# Substitutions in a minibinder against OsmC

The target was osmotically inducible protein OsmC from Chloroflexota. Its binding site combined an exposed β-strand, a neighboring helix with a largely nonpolar face, and the loops around them.

Target sequence: MHAPADANGGTPMDYLLAGVAGCTAIDVIGILQKKRQNVVGLEVQIHGTQAETAPNVFTKAHITYIVRGENISPAAVEQAIELSETKYCSASIMFQRSGTQVTTEYRIEETAPAGAAL

Starting minibinder, 80 residues: SNHDNDYKVSVRMHLFVVKGSIRRFAFMATRKGKKTRIVIIFDEYGNITRTIRAKSDKEFERIVRETKRMFKELVKKLAQ

Folding the sequences together gives this model.
């Protein structure tokens, strides 16, 4: 069953993908806080591709994390993403177990760049 | 090709937290060029106090910018 998208609402599959983004975002923020990282914001972008034939399941999902903060450790971000994707994010793990190819990348946006006081 | 866009969904999501509590959750989902733009605001107890459906990219980006500025100020105050 397909629900058409309207001007102000998404389809159920859109909200499912947003759920994956929310699930992993919560994990990553929580882990970074436990690692004493000064995170002021997190943006998660997820691009999903559905099969063209019914039942149109997701086959690919690419997740980009953009971590905003001060003196953020790349190693801490990599560890947080790894833990989310392999251990804690139920939604992403459910996608992976169903055969969805999940890939990740990240960027760090320093709010006060270290050593760049020019 | 262009018809592949019918089966692609993009979500961009911003989370704003204070000491482990989510205070704002803003996302934009895009399918076939159509966009859904939702902002959810929580109180310090985790209750939803407001849901905003932004009508344009401009309105959504303004809310995100304002929230970034607000949370930067709040984090500075809490560090004192």
């Amino acid at each position: 069953m397909h629900a058409p998208a309207d001007a102000n609402g998404g389809t159920p599959m859109d909200y499912l993908l947003a759920g994956v983004a929310g699930c992993t975002a919560i994990d990553v923020i929580g882990i970074l806080q436990k690692k004493r990282q000064n995170v002021v914001g997190l943006e998660v972008q997820i691009h999903g591709t559905q099969a063209e034939t019914a039942p149109n399941v997701f086959t690919k999902a690419h997740i980009t994390y953009i971590v905003r903060g001060e003196n953020i450790s790349p190693a801490a971000v990599e560890q947080a993403i790894e833990l989310s994707e392999t251990k804690y994010c139920s939604a992403s793990i459910m996608f992976q177990r169903s055969g969805t190819q999940v890939t990740t990348e990240y960027r760090i946006e320093e709010t006060a760049p270290a050593g760049a006081a020019l | 090709s262009n018809h592949d866009n019918d089966y692609k969904v993009s979500v961009r999501m911003h989370l704003f937290v204070v000491k482990g509590s989510i205070r704002r959750f803003a996302f934009m989902a895009t399918r076939k060029g159509k966009k859904t733009r939702i902002v959810i605001i929580f109180d310090e107890y985790g209750n939803i106090t407001r849901t905003i459906r932004a009508k344009s990219d401009k309105e959504f980006e303004r809310i995100v910018r304002e929230t970034k500025r607000m949370f930067k100020e709040l984090v500075k105050k809490l560090a004192q």

The binder's first strand paired with the target backbone from L42 to Q50 and laid side chains against the helix carrying target D14 through I29. All structures here were modeled, so read every effect on binding as a prediction, not a measurement. Each variant was made from the best design so far, called the baseline, and compared with it.

## L15F

Binder L15, in the first strand, rested against target A25 and I29 and paired with the backbone of L42. Phenylalanine was predicted to be harmless but no better, and the baseline stayed. The ring kept these contacts and also packed against target L42, suggesting room for extra bulk but little reward for it.

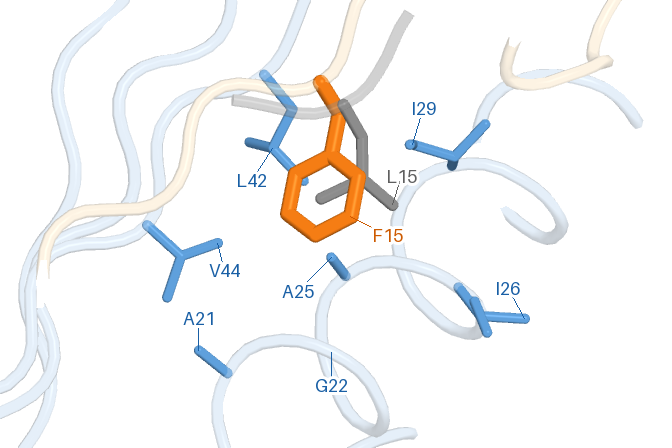
L15F near target A25, I29 and L42, with the old side chain gray, the new one orange and target residues blue. These views use one predicted model apiece and draw its polar contacts as dashes; some don't hold up in repeat predictions, and the text doesn't count them.

## V11K

In the same strand, binder V11 touched target L17, A18 and I46. Lysine was computed to be strongly unfavorable and was dropped. The variant could not be placed reliably on the target, probably because this nonpolar patch offered nothing to compensate for burying a charge.

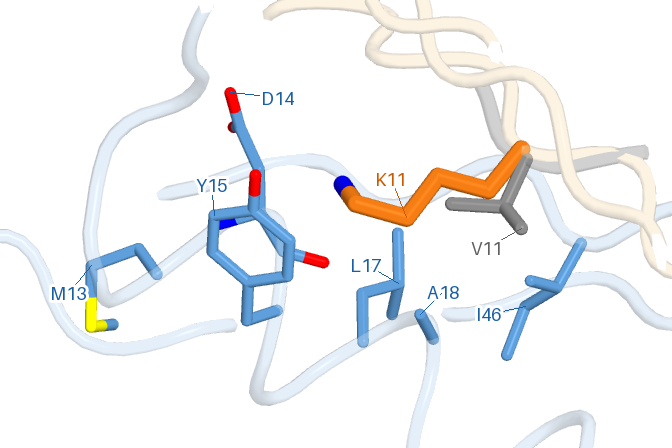
V11K overlaid on the earlier design's pose, beside target L17, A18 and I46.

## Y7T

Binder loop residue Y7 lay against target Q50 and E52, with a backbone hydrogen bond to Q50. Threonine was about equal by the score, so tyrosine remained. The backbone bond survived while the side-chain packing disappeared, which implied that the ring contributed little.

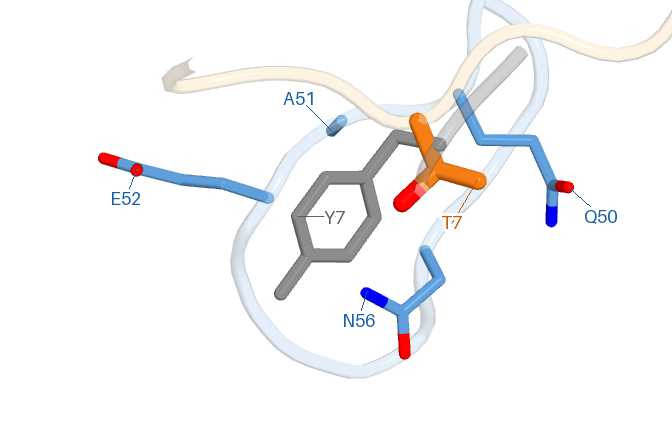
Y7T beside target Q50, A51 and E52.

## S10E

Binder S10, on the first strand, touched and hydrogen-bonded to target H47. Glutamate was expected to enhance affinity, and S10E entered the baseline. It made the same kinds of contact with H47, while its neighbors lost some packing. A carboxylate may be a better partner for histidine than a short hydroxyl side chain.

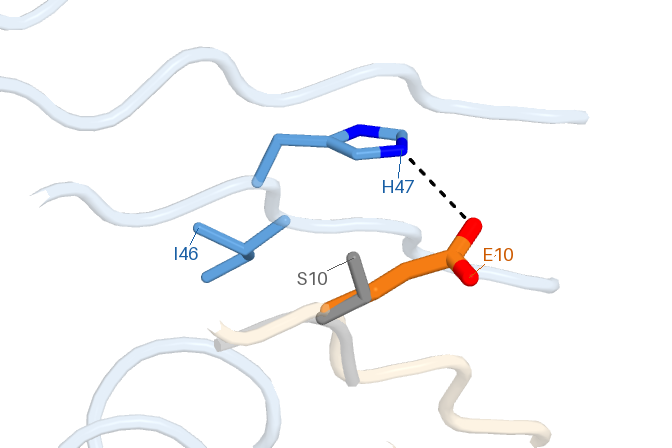
S10E with target I46 and H47.

## R31D + K35W

Binder R31, in the second strand, formed a salt bridge with target D14 and a hydrogen bond to Q50, while binder K35, in the third, grazed target N8. The pair was predicted to be harmful and was discarded. Neither new residue held a steady contact, and the binder shifted. Replacing the partner of D14 with another acid was a plausible cause, though the two effects were not separated.

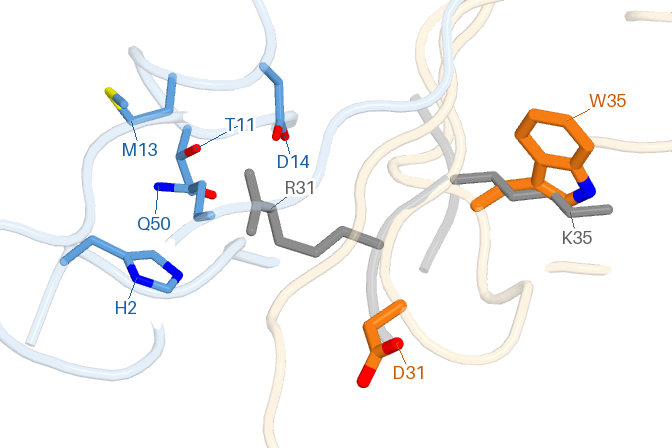
R31D + K35W with target T11, D14 and Q50.

## I22G

Binder I22, in the second strand, packed against target I26. The glycine variant was superior by the score and became the baseline. Glycine itself made no lasting contact, but the binder moved, and its V17 gained packing and a backbone hydrogen bond with target V40. Removing the side chain may have let the strand pairing extend, outweighing the lost contact.

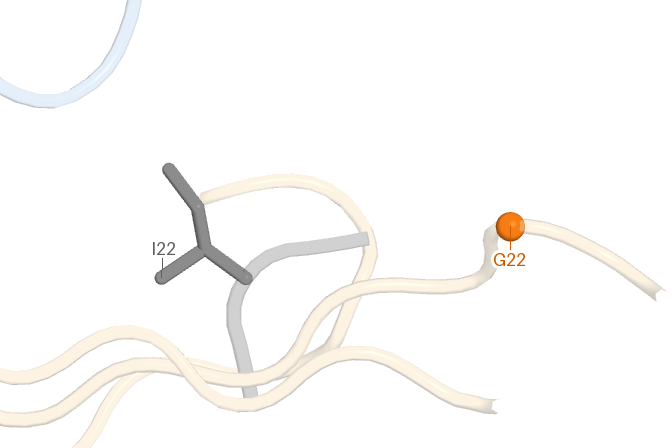
I22G with the old binder overlaid on the new pose and no target residue near enough to draw.

## K35R

Binder K35 still only brushed target N8. Arginine was expected to reduce affinity and was not kept. It found no steady partner, and although binder R12 gained packing on target Q45, the contacts did not explain the decline.

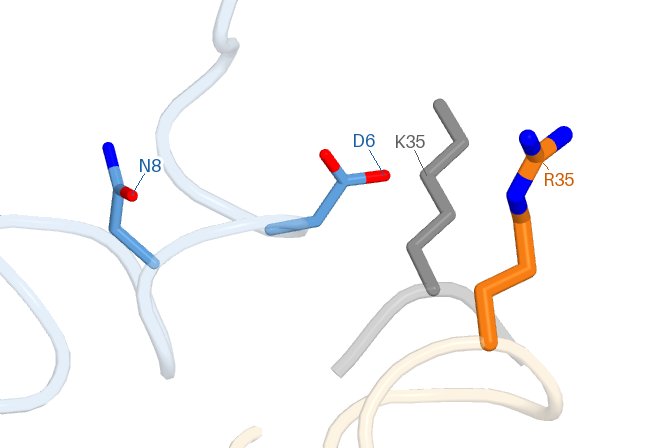
K35R near target D6 and N8.

## K32R

In this baseline, second-strand binder residue K32 hydrogen-bonded to target Q50. Arginine was computed to be favorable and was carried forward. It kept that bond, added one to target T11 and formed a salt bridge with D14. Its broad guanidinium group probably linked partners that lysine could not reach together. On the binder's helix, K68 also gained a salt bridge with target E43, and K72 met target R68.

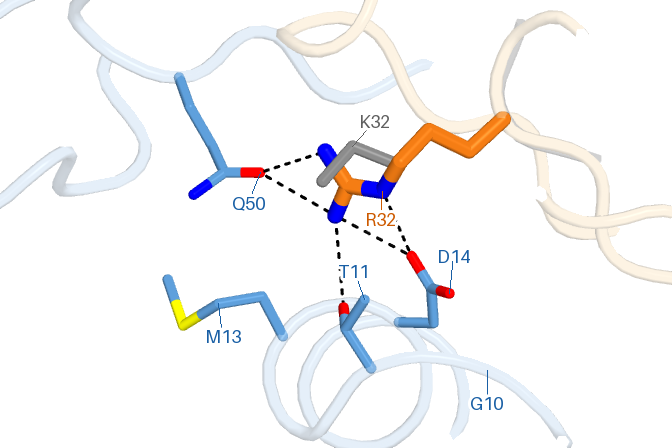
K32R among target T11, D14 and Q50.

## D6P + R24M

Binder D6, in a loop, had no stable contact, and binder R24, in the second strand, hydrogen-bonded to target Q33. Together the substitutions were predicted to be helpful, and both joined the baseline. P6 remained without a partner, whereas M24 settled against target I29. Methionine may have suited the nonpolar helix face and proline may have stiffened the loop, but neither could be credited alone.

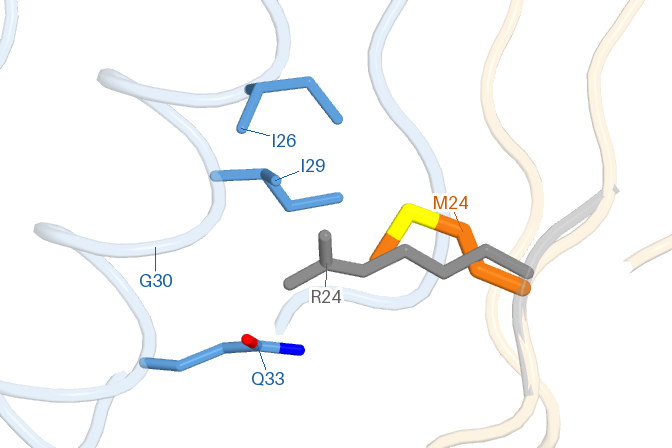
R24M near target I26, I29 and Q33.

## K35R + K72E

Binder K35 now had no steady contact, while K72 on the binder's helix lay against target R68 despite their like charges. This variant was far inferior by the score and was set aside. R35 only skimmed target N8, and E72 lost touch with R68. Packing of binder V17 on target V40 and binder M24 on target I29 also vanished, so the damage seemed to spread beyond the substituted sites.

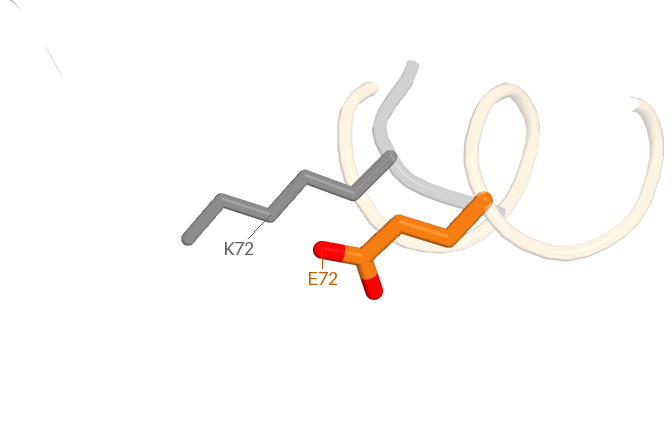
K72E with the old binder superimposed on the new pose and no target residue within drawing range.

## K35R on the updated baseline

Binder K35, lacking a regular target partner, was next replaced alone. Arginine was again computed to be unfavorable, and lysine stayed. R35 held no contact, and the binder shifted, separating its V17 from target V40 and its M24 from target I29. Those losses may account for the result, but why arginine caused them was unclear.

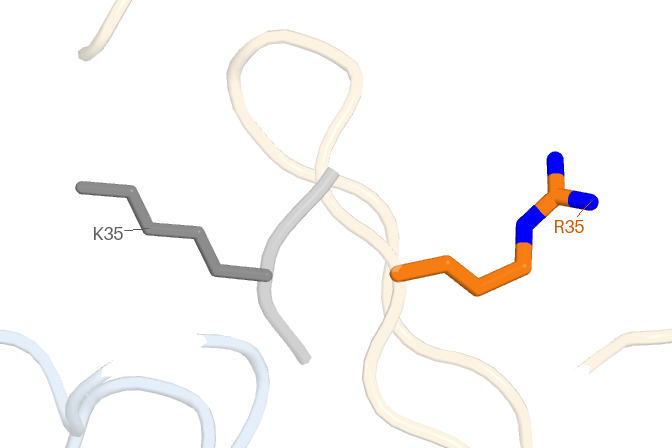
K35R with the old binder laid over the new pose and no target residue close enough to show.

## V9K

Binder V9, in the first strand, sat against target D14, G48 and F58. Lysine was expected to reduce affinity sharply and was rejected. It kept the backbone bond to G48 and even formed a salt bridge with D14, but binder R32 lost its bond to target Q50, and binder M13 left target A21 and G22. The long, charged side chain probably crowded a site already served by R32.

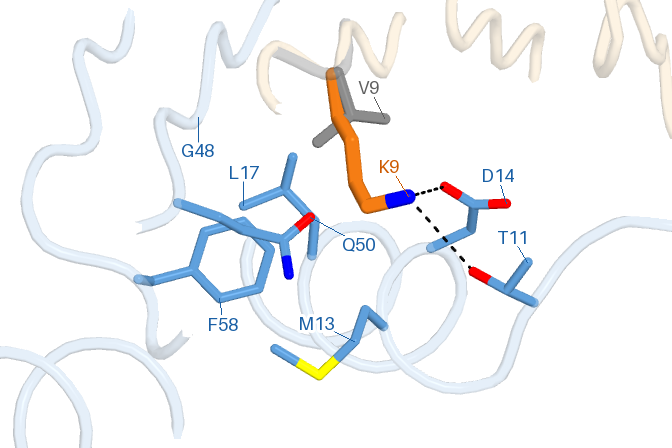
V9K among target M13, D14, Q50 and F58.

## K72E

Binder K72, which leaned on target R68, was now changed by itself. Glutamate was predicted to be very harmful, leaving the baseline unchanged. E72 did form a salt bridge with R68, yet binder V17 lost its hold on target V40, as did binder M24 on target I29. The new charge pair apparently could not repay those losses, and this substitution alone sufficed for a large decline.

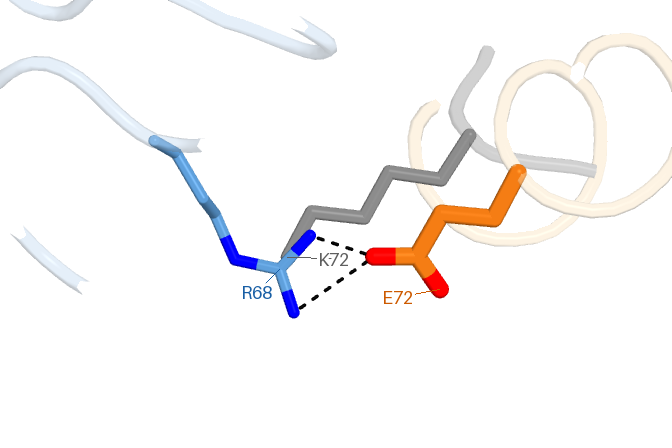
K72E and target R68, with the old binder overlaid on the new pose.

## M13F

Binder M13, midway along the first strand, covered target A21 and G22 and paired with the backbone of V44. Phenylalanine was inferior by the score, so methionine was retained. The ring kept those contacts and reached target A25, but the pose changed, pulling binder V17 off target V40 and binder M24 off target I29. A rigid ring may fit this surface less well than a flexible chain.

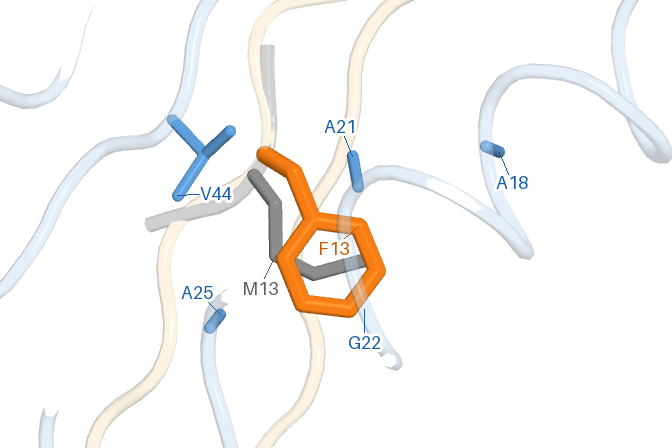
M13F against target A21, G22, A25 and V44.

## R12K + R32G

First-strand binder residue R12 lightly touched target E43, V44 and Q45, while binder R32 engaged target D14 and Q50. The combination was computed to be unfavorable and was not adopted. K12 packed against Q45, G32 held no contact, and the binder shifted away from target V40. Losing the D14 salt bridge was a likely cost, although R12K could have contributed.

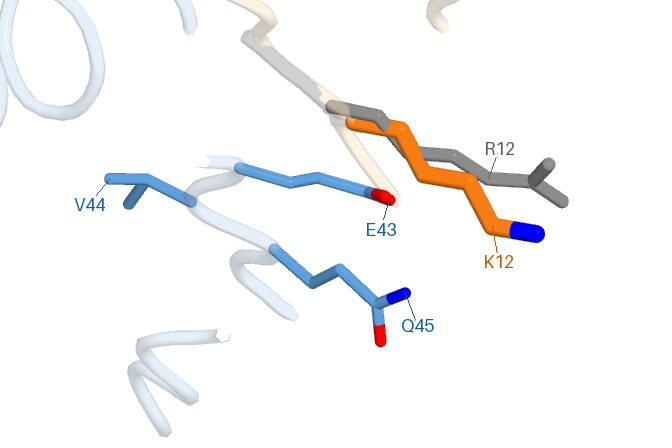
R12K beside target E43, V44 and Q45.

## F16M

Binder F16, in the first strand, made only glancing contact with target V40 and R68. Methionine was expected to reduce affinity, and the baseline stood. It had no stable partner, and in the altered pose neighboring V17 no longer paired with target V40. The ring may have helped to position this end of the strand.

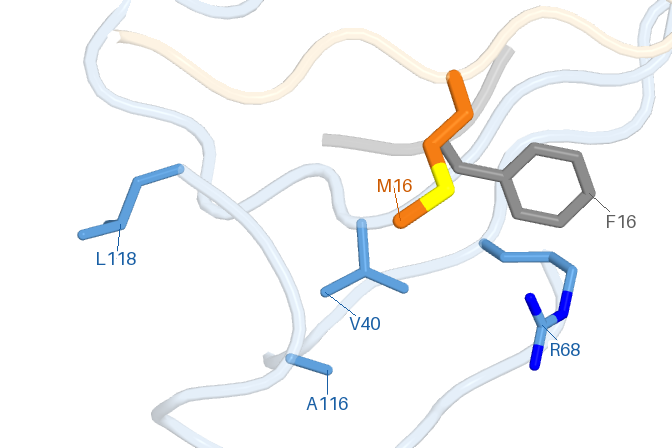
F16M near target V40 and R68.

## K76E

Binder K76 sat on the helix without a persistent target contact. Glutamate was predicted to be harmful and was left out. It made no contact either, but the binder moved, again giving up target V40 at V17 and target I29 at M24. No direct interaction explained this, and the same losses after such different substitutions suggested an easily disturbed pose.

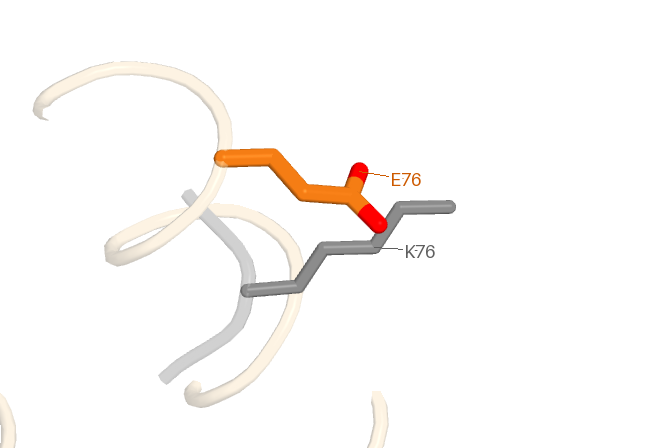
K76E with the old binder placed on the new pose and no target residue near enough to appear.

## R32F

Binder R32 held a salt bridge to target D14 and a hydrogen bond to Q50. Phenylalanine was computed to be highly unfavorable, so arginine remained. The ring lay against target G9, G10, D14 and Y15 but could make neither polar bond, and binder V9 and M13 lost some packing. Bulk apparently could not replace charge and hydrogen bonding here.

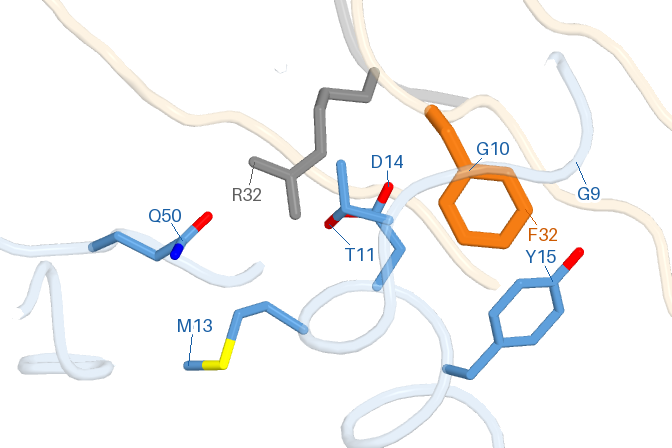
R32F among target G9, G10, D14, Y15 and Q50.

## What the target wants from a binder

The best design carried D6P + S10E + I22G + R24M + K32R and was far superior to the start by the score, with a confidently predicted interface.

Final sequence: SNHDNPYKVEVRMHLFVVKGSGRMFAFMATRRGKKTRIVIIFDEYGNITRTIRAKSDKEFERIVRETKRMFKELVKKLAQ

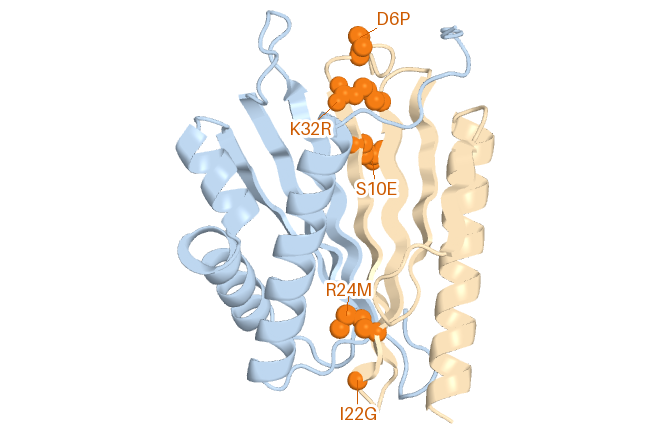
The final complex, with the target pale blue, the binder pale orange and side chains that differ from the start as orange spheres.

The predictions favored a binder strand paired with the target backbone from V40 to Q50, with nonpolar side chains at binder positions 9, 11, 13, 15 and 17 facing the target helix. Valine suited 9 and 11, methionine suited 13, and 15 accepted leucine or phenylalanine. Glycine at 22 accompanied the longer pairing, and methionine at 24 was favored together with proline at 6.

Among polar contacts, the models preferred glutamate at binder position 10 beside target H47, and arginine at 32 for target D14 and Q50. They argued against lysine at binder 9 or 11, phenylalanine at 13 or 32, and glutamate at 72 or 76, even where a new salt bridge formed. They also favored leaving binder F16 and K35 in place, however little those residues touched the target.